Q: Which surface does this nanobody cover on its target, a winged helix-turn-helix transcriptional regulator from Sphingobacterium alkalisoli?

The target sequence is: MALYLTRSKTSTIIKEGDKEGNSFSINQQAILKAITVNPRITLPELSAIVGINESNIQKNVKKLRDVGKISRVGPARGGYWKIID

The starting nanobody is: QVQLQESGGGLVQPGGSLRLSCAASGTIADMLFIGWYRQAPGKERELVASIILPSDKIYAESVEGRFTISRDNVKNTLYLQMNSLKPEDTAMYYCRDGTHGSWGQGTQVTVSS

Backbone model:
């Protein structure tokens, strides 16, 4: 089904290329690792852990969502982040 | 409250190497996120390298392949080995424990061009 999403011949086009390269910034990598450890982590908690302000966290989370690397499951409160392989 | 103390900075020529140390008062093996940041004059502090539990290491693209983060849980110390140093690596380097939000006071690295 994709190395992540497309191994089984999906037609989805991922702007960052087809998962061959890891071009995520260090802040994005830190966010992904923090989500892996705690899928219910909040943006303020991400800000505290990664050590950048919440506005920058929001910008990086948006970029990760826009490229399809993470998605929000459930409501803003009580939901969780899912990492999309 | 965790106390962090950096050391090992200095003046070095381009292409040279330095090893930074960060002594911690808390148990470094228990810290979910511990890493090195740097701040050049007039710029924002940026994450350079980090260890994320259990043992994942991440690096800024600008330093990958040149810098190596490591820790010694017996000595309770975080390290940053910096090789192939460039003038743009000139900055104050800080150790940070993201679990408790603690910062060290910093150690200066200056790479003369």
């Amino acid at each position: 089904m994709a190395l992540y999403l497309t191994r089984s011949k999906t037609s989805t086009i991922i702007k960052e290329g087809d998962k061959e390269g890891n071009s995520f910034s260090i802040n994005q990598q830190a966010i992904l690792k923090a989500i892996t450890v705690n899928p219910r982590i909040t943006l303020p908690e991400l800000s505290a852990i990664v050590g950048i302000n919440e506005s920058n966290i929001q910008k990086n989370v948006k970029k990760l969502r826009d490229v399809g690397k993470i998605s929000r499951v459930g409501p803003a409160r009580g939901g969780y982040w899912k990492i999309i392989d | 409250q965790v106390q962090l103390q950096e050391s090992g900075g200095g003046l070095v020529q381009p292409g040279g190497s330095l090893r930074l140390s960060c002594a911690a008062s808390g148990t470094i093996a228990d810290m979910l996120f511990i890493g090195w940041y740097r701040q050049a004059p007039g710029k924002e502090r940026e994450l350079v390298a980090s260890i994320i539990l259990p043992s994942d290491k991440i690096y800024a693209e600008s330093v990958e392949g040149r810098f190596t983060i490591s820790r010694d849980n017996v000595k309770n110390t975080l390290y940053l080995q910096m090789n192939s140093l460039k003038p743009e690596d000139t900055a104050m380097y800080y150790c940070r424990d993201g679990t408790h939000g603690s910062w060290g006071q910093g150690t200066q690295v200056t790479v003369s061009s």

A: It covers a largely nonpolar helical surface, running from target I26 past A30 and the charged K33 to V37. The patch continues across target A48, I49 and V50 to G51 in the adjoining loop. Numbering is sequential along each chain, with no antibody scheme applied. Every structure here is a model, and every effect on binding comes from computed scoring of the interface rather than from experiment.

Q: Each variant is compared with the baseline, the best design so far. What happens with R96I and G98Y together in the binder's CDR3?

A: Predicted affinity falls sharply, and the variant has no reliable docking position. In the baseline, binder R96 hydrogen-bonds to the backbone of target A48 and I49 and rests against G51, while binder G98 only grazes A48 and I49. Isoleucine cannot make those side-chain bonds, and tyrosine adds considerable bulk, but the two effects cannot be separated here.

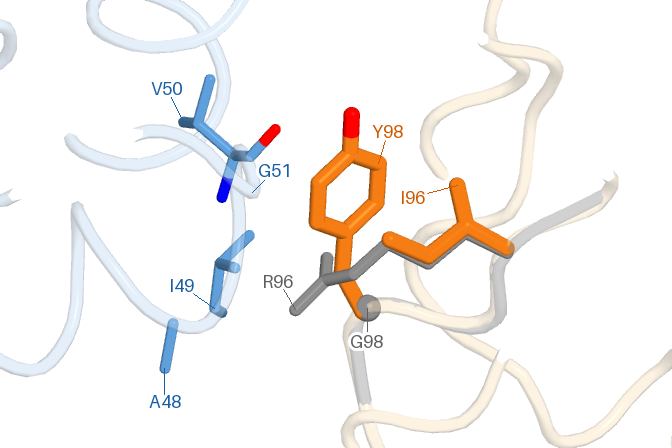
R96I and G98Y are overlaid on the baseline pose near target A48 to G51, with old side chains in gray, new ones in orange and target residues in blue. Throughout, dashed lines are the polar contacts of just the one model drawn; only those that persist from model to model count as bonds in the text.

Q: What about I52S, in CDR2?

A: This lowers predicted affinity and leaves the binding mode uncertain. Binder I52 lies against target K33, whose side chain offers a long hydrocarbon stretch below its charged tip. A small, polar serine probably covers that stretch poorly.

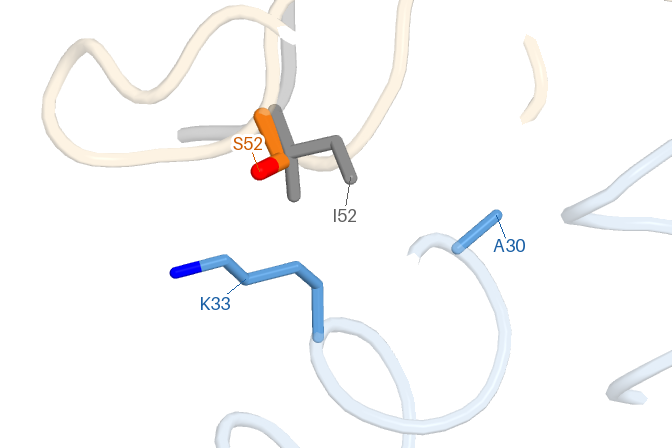
I52S is shown with target A30 and K33.

Q: And I58L, further along CDR2?

A: Predicted affinity is essentially unchanged. Leucine touches the same target residues as isoleucine did: I26, Q29 and A30. The binder shifts, and its I52 gains contact with target A30, but to no clear benefit. Either branched hydrocarbon seems to suit this spot, and the starting design remains the baseline.

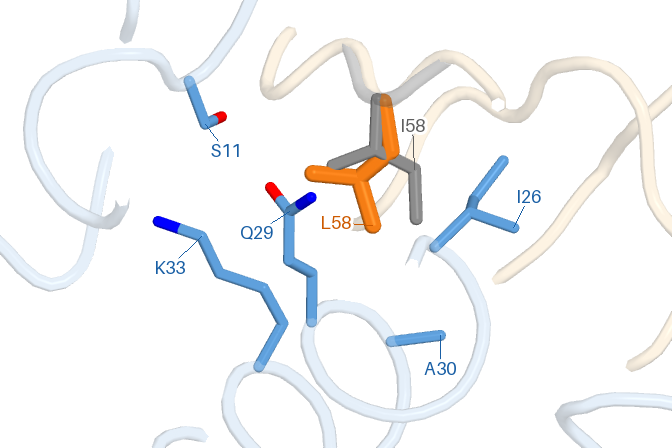
I58L is shown near target I26, Q29, A30 and K33, with the old binder overlaid on the new pose.

Q: How does R96L fare as a single mutation?

A: There is a steep fall in predicted affinity, with no dependable model of the complex. Arginine's hydrogen bonds to the backbone of target A48 and I49 look important. Backbone carbonyls near the end of a helix are often free to accept hydrogen bonds, and leucine's side chain has none to donate.

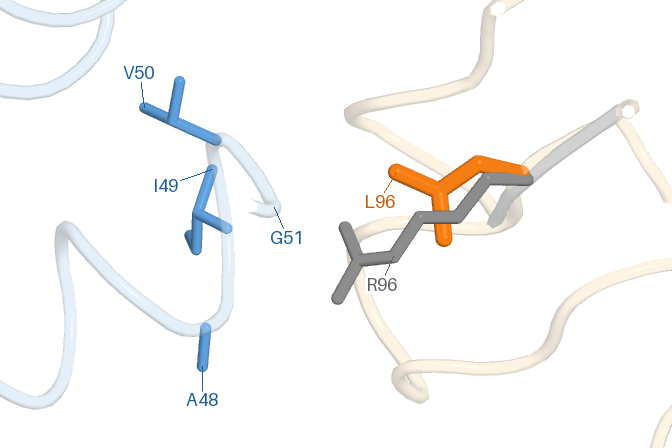
R96L is overlaid on the baseline pose beside target A48, I49, V50 and G51.

Q: What does D56F do in CDR2?

A: Predicted affinity falls a long way, and the binder's placement becomes unclear. Binder D56 both rests against target K33 and forms a salt bridge with it. Phenylalanine could in principle lie along a lysine, but it cannot pair with the charge, which is the likely cost.

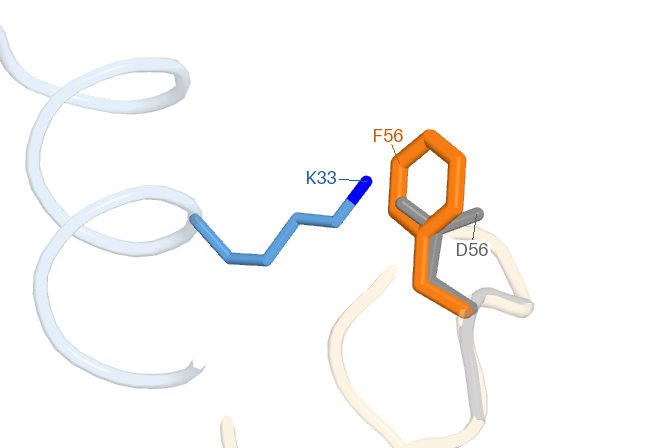
D56F is overlaid on the baseline pose next to target K33.

Q: What comes of G98R by itself?

A: It brings a large fall in predicted affinity, and no trustworthy pose emerges. Binder G98 only brushes target A48 and I49, so lost contacts explain little. The site may lack room for a long charged side chain, or CDR3 may depend on glycine's backbone freedom.

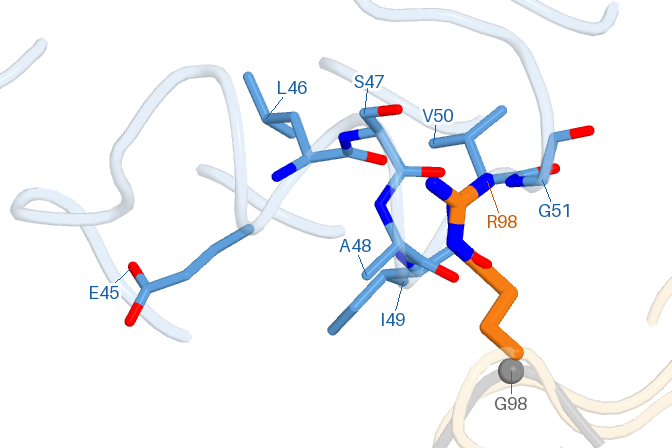
G98R is overlaid on the baseline pose beside target residues E45 to G51.

Q: How about D56W?

A: Predicted affinity falls, though less than with phenylalanine. Again the docking is uncertain, so the difference between the two rings is unexplained. Both remove the negative charge that binder D56 offers to target K33.

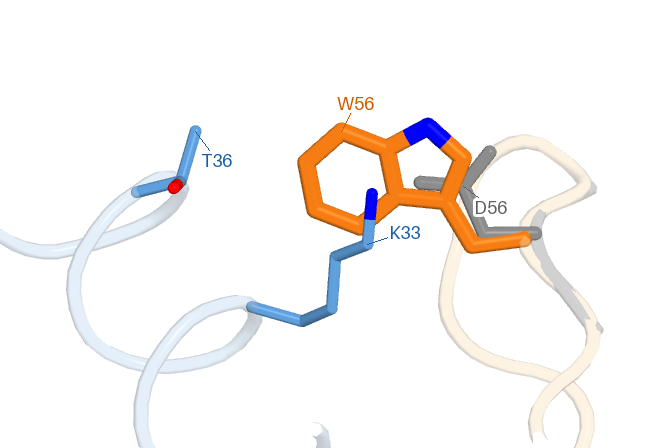
D56W is overlaid on the baseline pose near target K33 and T36.

Q: What happens when I58L is combined with Y59V in CDR2?

A: Predicted affinity rises, and this pair becomes the baseline. The binder shifts, with L58 keeping target I26, Q29 and A30 and adding I14. Binder Y59 only skimmed target I26 and Q29, and V59 similarly skims I13 and I26. Elsewhere, binder S55 gains a backbone hydrogen bond to target S11, and binder K57 also touches S11. Binder D56 trades its packing on target K33 for I14 but keeps the salt bridge.

Since I58L alone is neutral, Y59V appears to make the difference, at least alongside leucine. The smaller side chain may let CDR2 settle against the target's S11 to I14 segment.

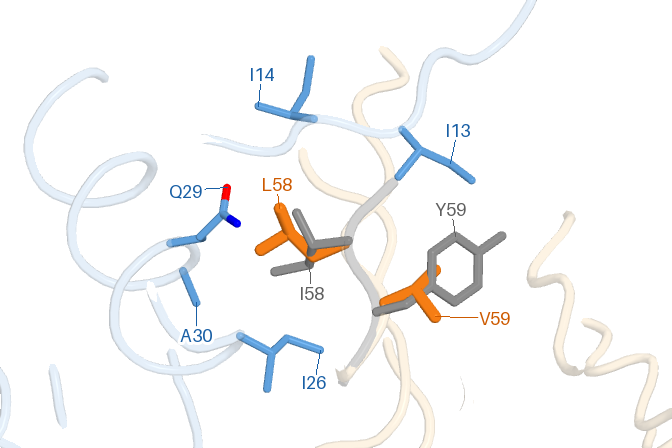
I58L and Y59V are shown with target I13, I14, I26, Q29 and A30, with the old binder overlaid on the new pose.

Q: On that baseline, what is the effect of D56Y?

A: A sharp fall in predicted affinity follows, without a credible pose. Binder D56 now touches target I14 as well as pairing with K33. Tyrosine's hydroxyl can form hydrogen bonds, but apparently cannot stand in for a charged carboxylate.

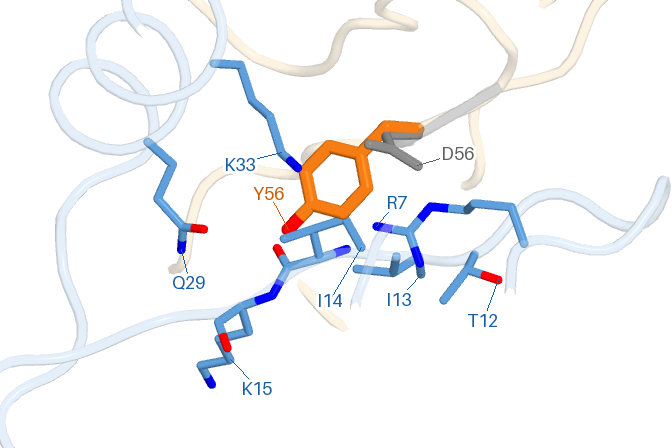
D56Y is overlaid on the baseline pose near target T12, I14, Q29 and K33.

Q: And D56M?

A: With methionine, predicted affinity also falls heavily, and the complex is poorly defined. A flexible nonpolar chain might suit target I14, yet it leaves K33 without its salt bridge. This suggests that the trouble at binder position 56 goes beyond the bulk of a ring.

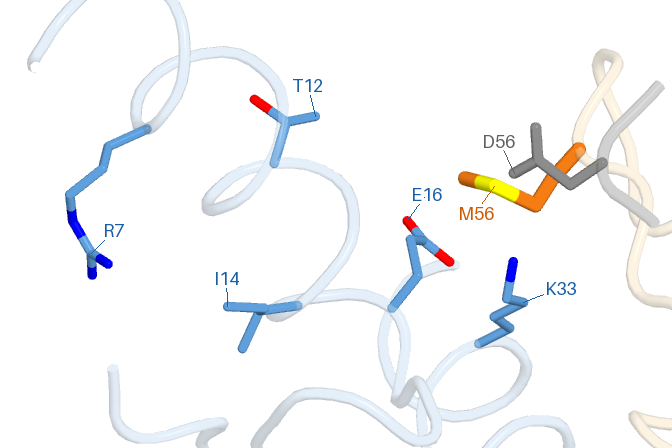
D56M is shown near target R7, T12, I14 and K33.

Q: What about I52E together with D56N?

A: Predicted affinity falls far below the baseline's, and no reliable arrangement is found. Asparagine keeps roughly the shape of binder D56 without its charge, while glutamate puts a charge where binder I52 made nonpolar contact with target K33. Moving the acid this way does not seem to preserve the interaction, though neither mutation can be blamed individually.

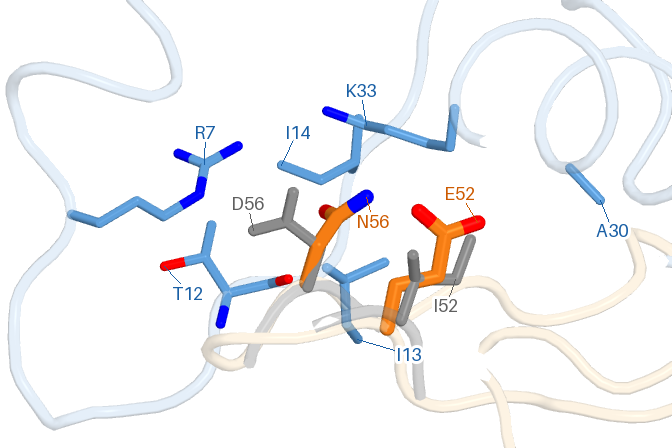
D56N and I52E are overlaid on the baseline pose near target I14, A30 and K33.

Q: What does L32F do in CDR1?

A: It raises predicted affinity and is carried forward. Binder L32 touched only target V37, whereas F32 reaches both V37 and I49. The broader ring plausibly bridges these two nonpolar side chains, outweighing the loss of the backbone hydrogen bond from binder S55 to target S11.

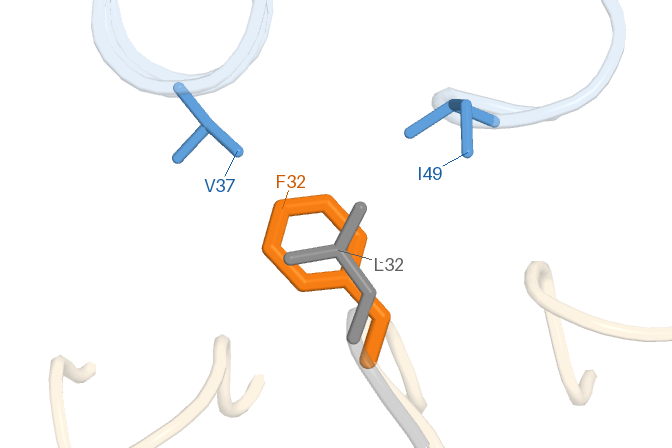
L32F is shown with target V37 and I49.

Q: And F32W at that same position?

A: Predicted affinity holds about level, so phenylalanine stays. Tryptophan retains target V37 and I49 and adds A34. There seems to be room for the larger ring, but an extra contact does not necessarily improve a design.

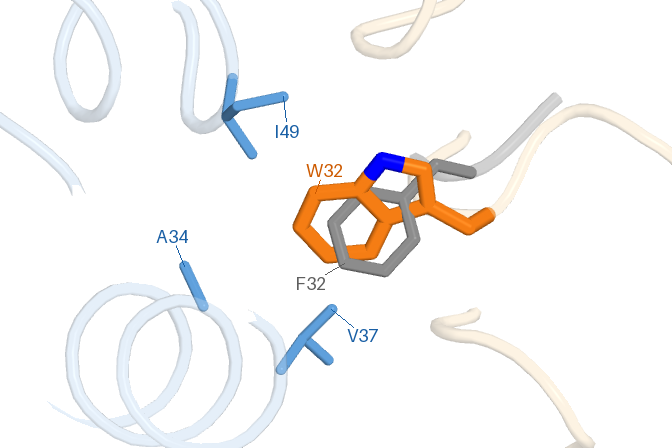
F32W is shown with target A34, V37 and I49.

Q: How does I52V compare with the baseline?

A: Predicted affinity rises, making this the new baseline. Valine, one carbon smaller, still lies against target K33. Binder F32 now reaches target A34, and binder D56 packs against K33 again in place of I14. Binder K57, however, loses its backbone hydrogen bonds with target T12 and I14.

These mixed changes do not fully explain the gain. Valine may allow a closer fit to the helix while keeping the nonpolar character that serine lacks.

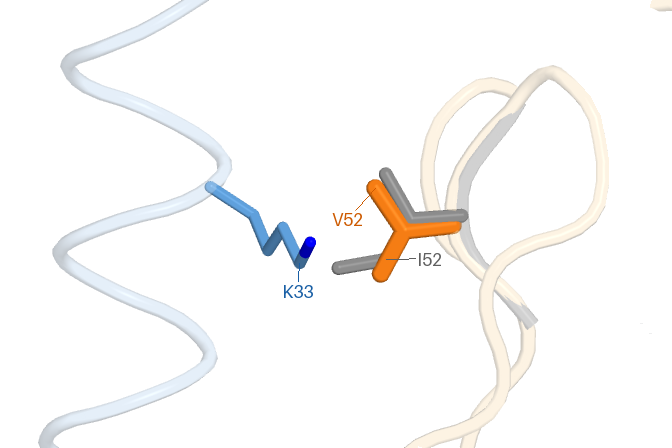
I52V is shown beside target K33.

Q: What is the result of L58T with R96M?

A: Predicted affinity falls steeply, and the docking cannot be trusted. In the baseline, binder L58 spans target I26, Q29, A30 and K33, a surface that the shorter, more polar threonine may cover less well. Methionine cannot reproduce the hydrogen bonds from binder R96 to target A48 and I49. Either mutation, or both, could be responsible.

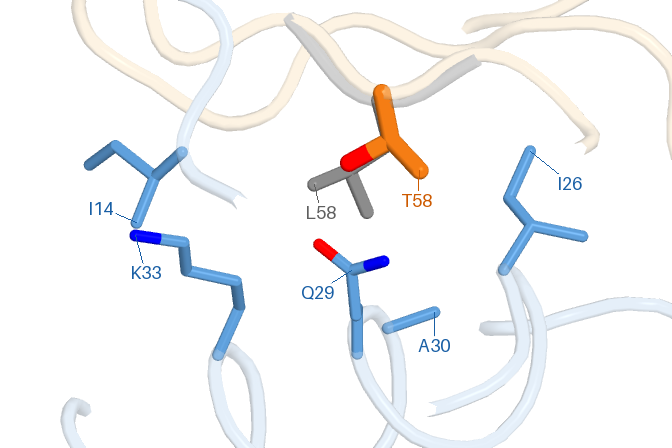
L58T is overlaid on the baseline pose near target I14, I26, Q29, A30 and K33.

Q: And D56S with R96P?

A: The pair causes a large fall in predicted affinity. Binder S56 hydrogen-bonds to target K33 in place of aspartate's salt bridge and packing. Binder P96 makes no lasting contact, giving up arginine's hold on target A48, I49 and G51. A salt bridge between binder framework residue E64 and target K15 also disappears. Several polar links weaken or vanish at once, so each mutation's share is unknown.

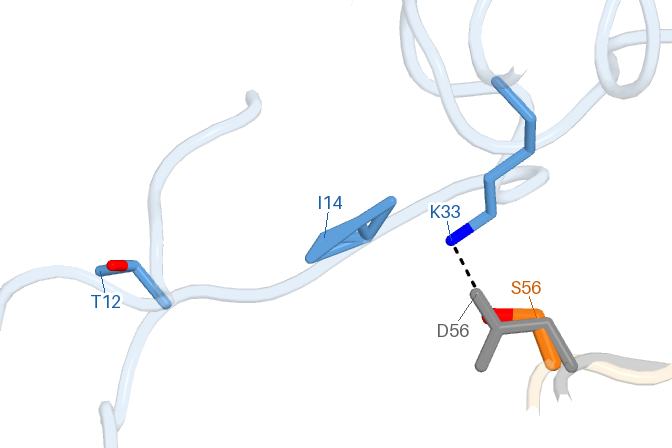
D56S is shown with target T12, I14 and K33.

Q: What happens with S55Y and D56M in CDR2?

A: Here predicted affinity falls greatly, with no convincing pose. Binder S55 has no stable target contact in this baseline, while binder D56 pairs with target K33. D56M was already damaging alone on an earlier baseline. Tyrosine does not rescue it, and its own effect remains unknown.

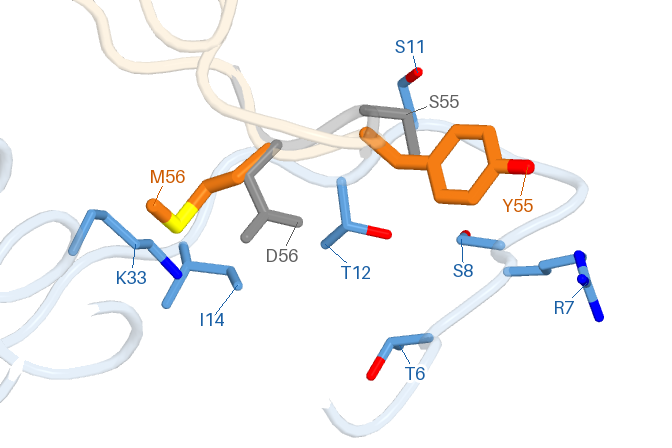
D56M and S55Y are overlaid on the baseline pose near target R7, S11, T12, I14 and K33.

Q: Which design is best overall?

A: The best carries L32F, I52V, I58L and Y59V. Its predicted affinity is far higher than the starting design's, and its interface is modelled with confidence.

Its sequence is: QVQLQESGGGLVQPGGSLRLSCAASGTIADMFFIGWYRQAPGKERELVASIVLPSDKLVAESVEGRFTISRDNVKNTLYLQMNSLKPEDTAMYYCRDGTHGSWGQGTQVTVSS

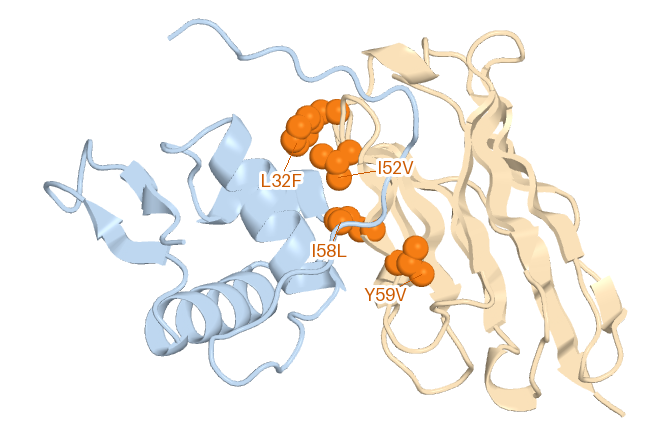
The final complex is shown with the target in pale blue, the binder in pale orange and the mutated side chains as orange spheres.

Q: So what does this target want from a binder?

A: The predictions favor nonpolar coverage of the helices, held by two charged residues. Binder D56 pairs with target K33, and binder R96 hydrogen-bonds to the backbone of target A48 and I49. Every variant replacing either has lower predicted affinity.

For coverage, they favor an aromatic ring at binder position 32 over target A34, V37 and I49, with phenylalanine sufficient. Position 52 does best with a compact, nonpolar valine against target K33. Leucine at 58 covers target I26, Q29, A30 and K33, and works well with valine at 59 beside target I13.

Other binder contacts are never varied, so their preferences are untested. These are F33 on target A30, I49 and V50, Y37 bonding to the target V50 backbone, L47 and A60 on target I26, K57 on target S11, and E64 pairing with target K15.

The predictions argue against giving up the charge at binder position 56 or 96 for nonpolar bulk, making position 52 polar, or putting a large side chain in place of G98.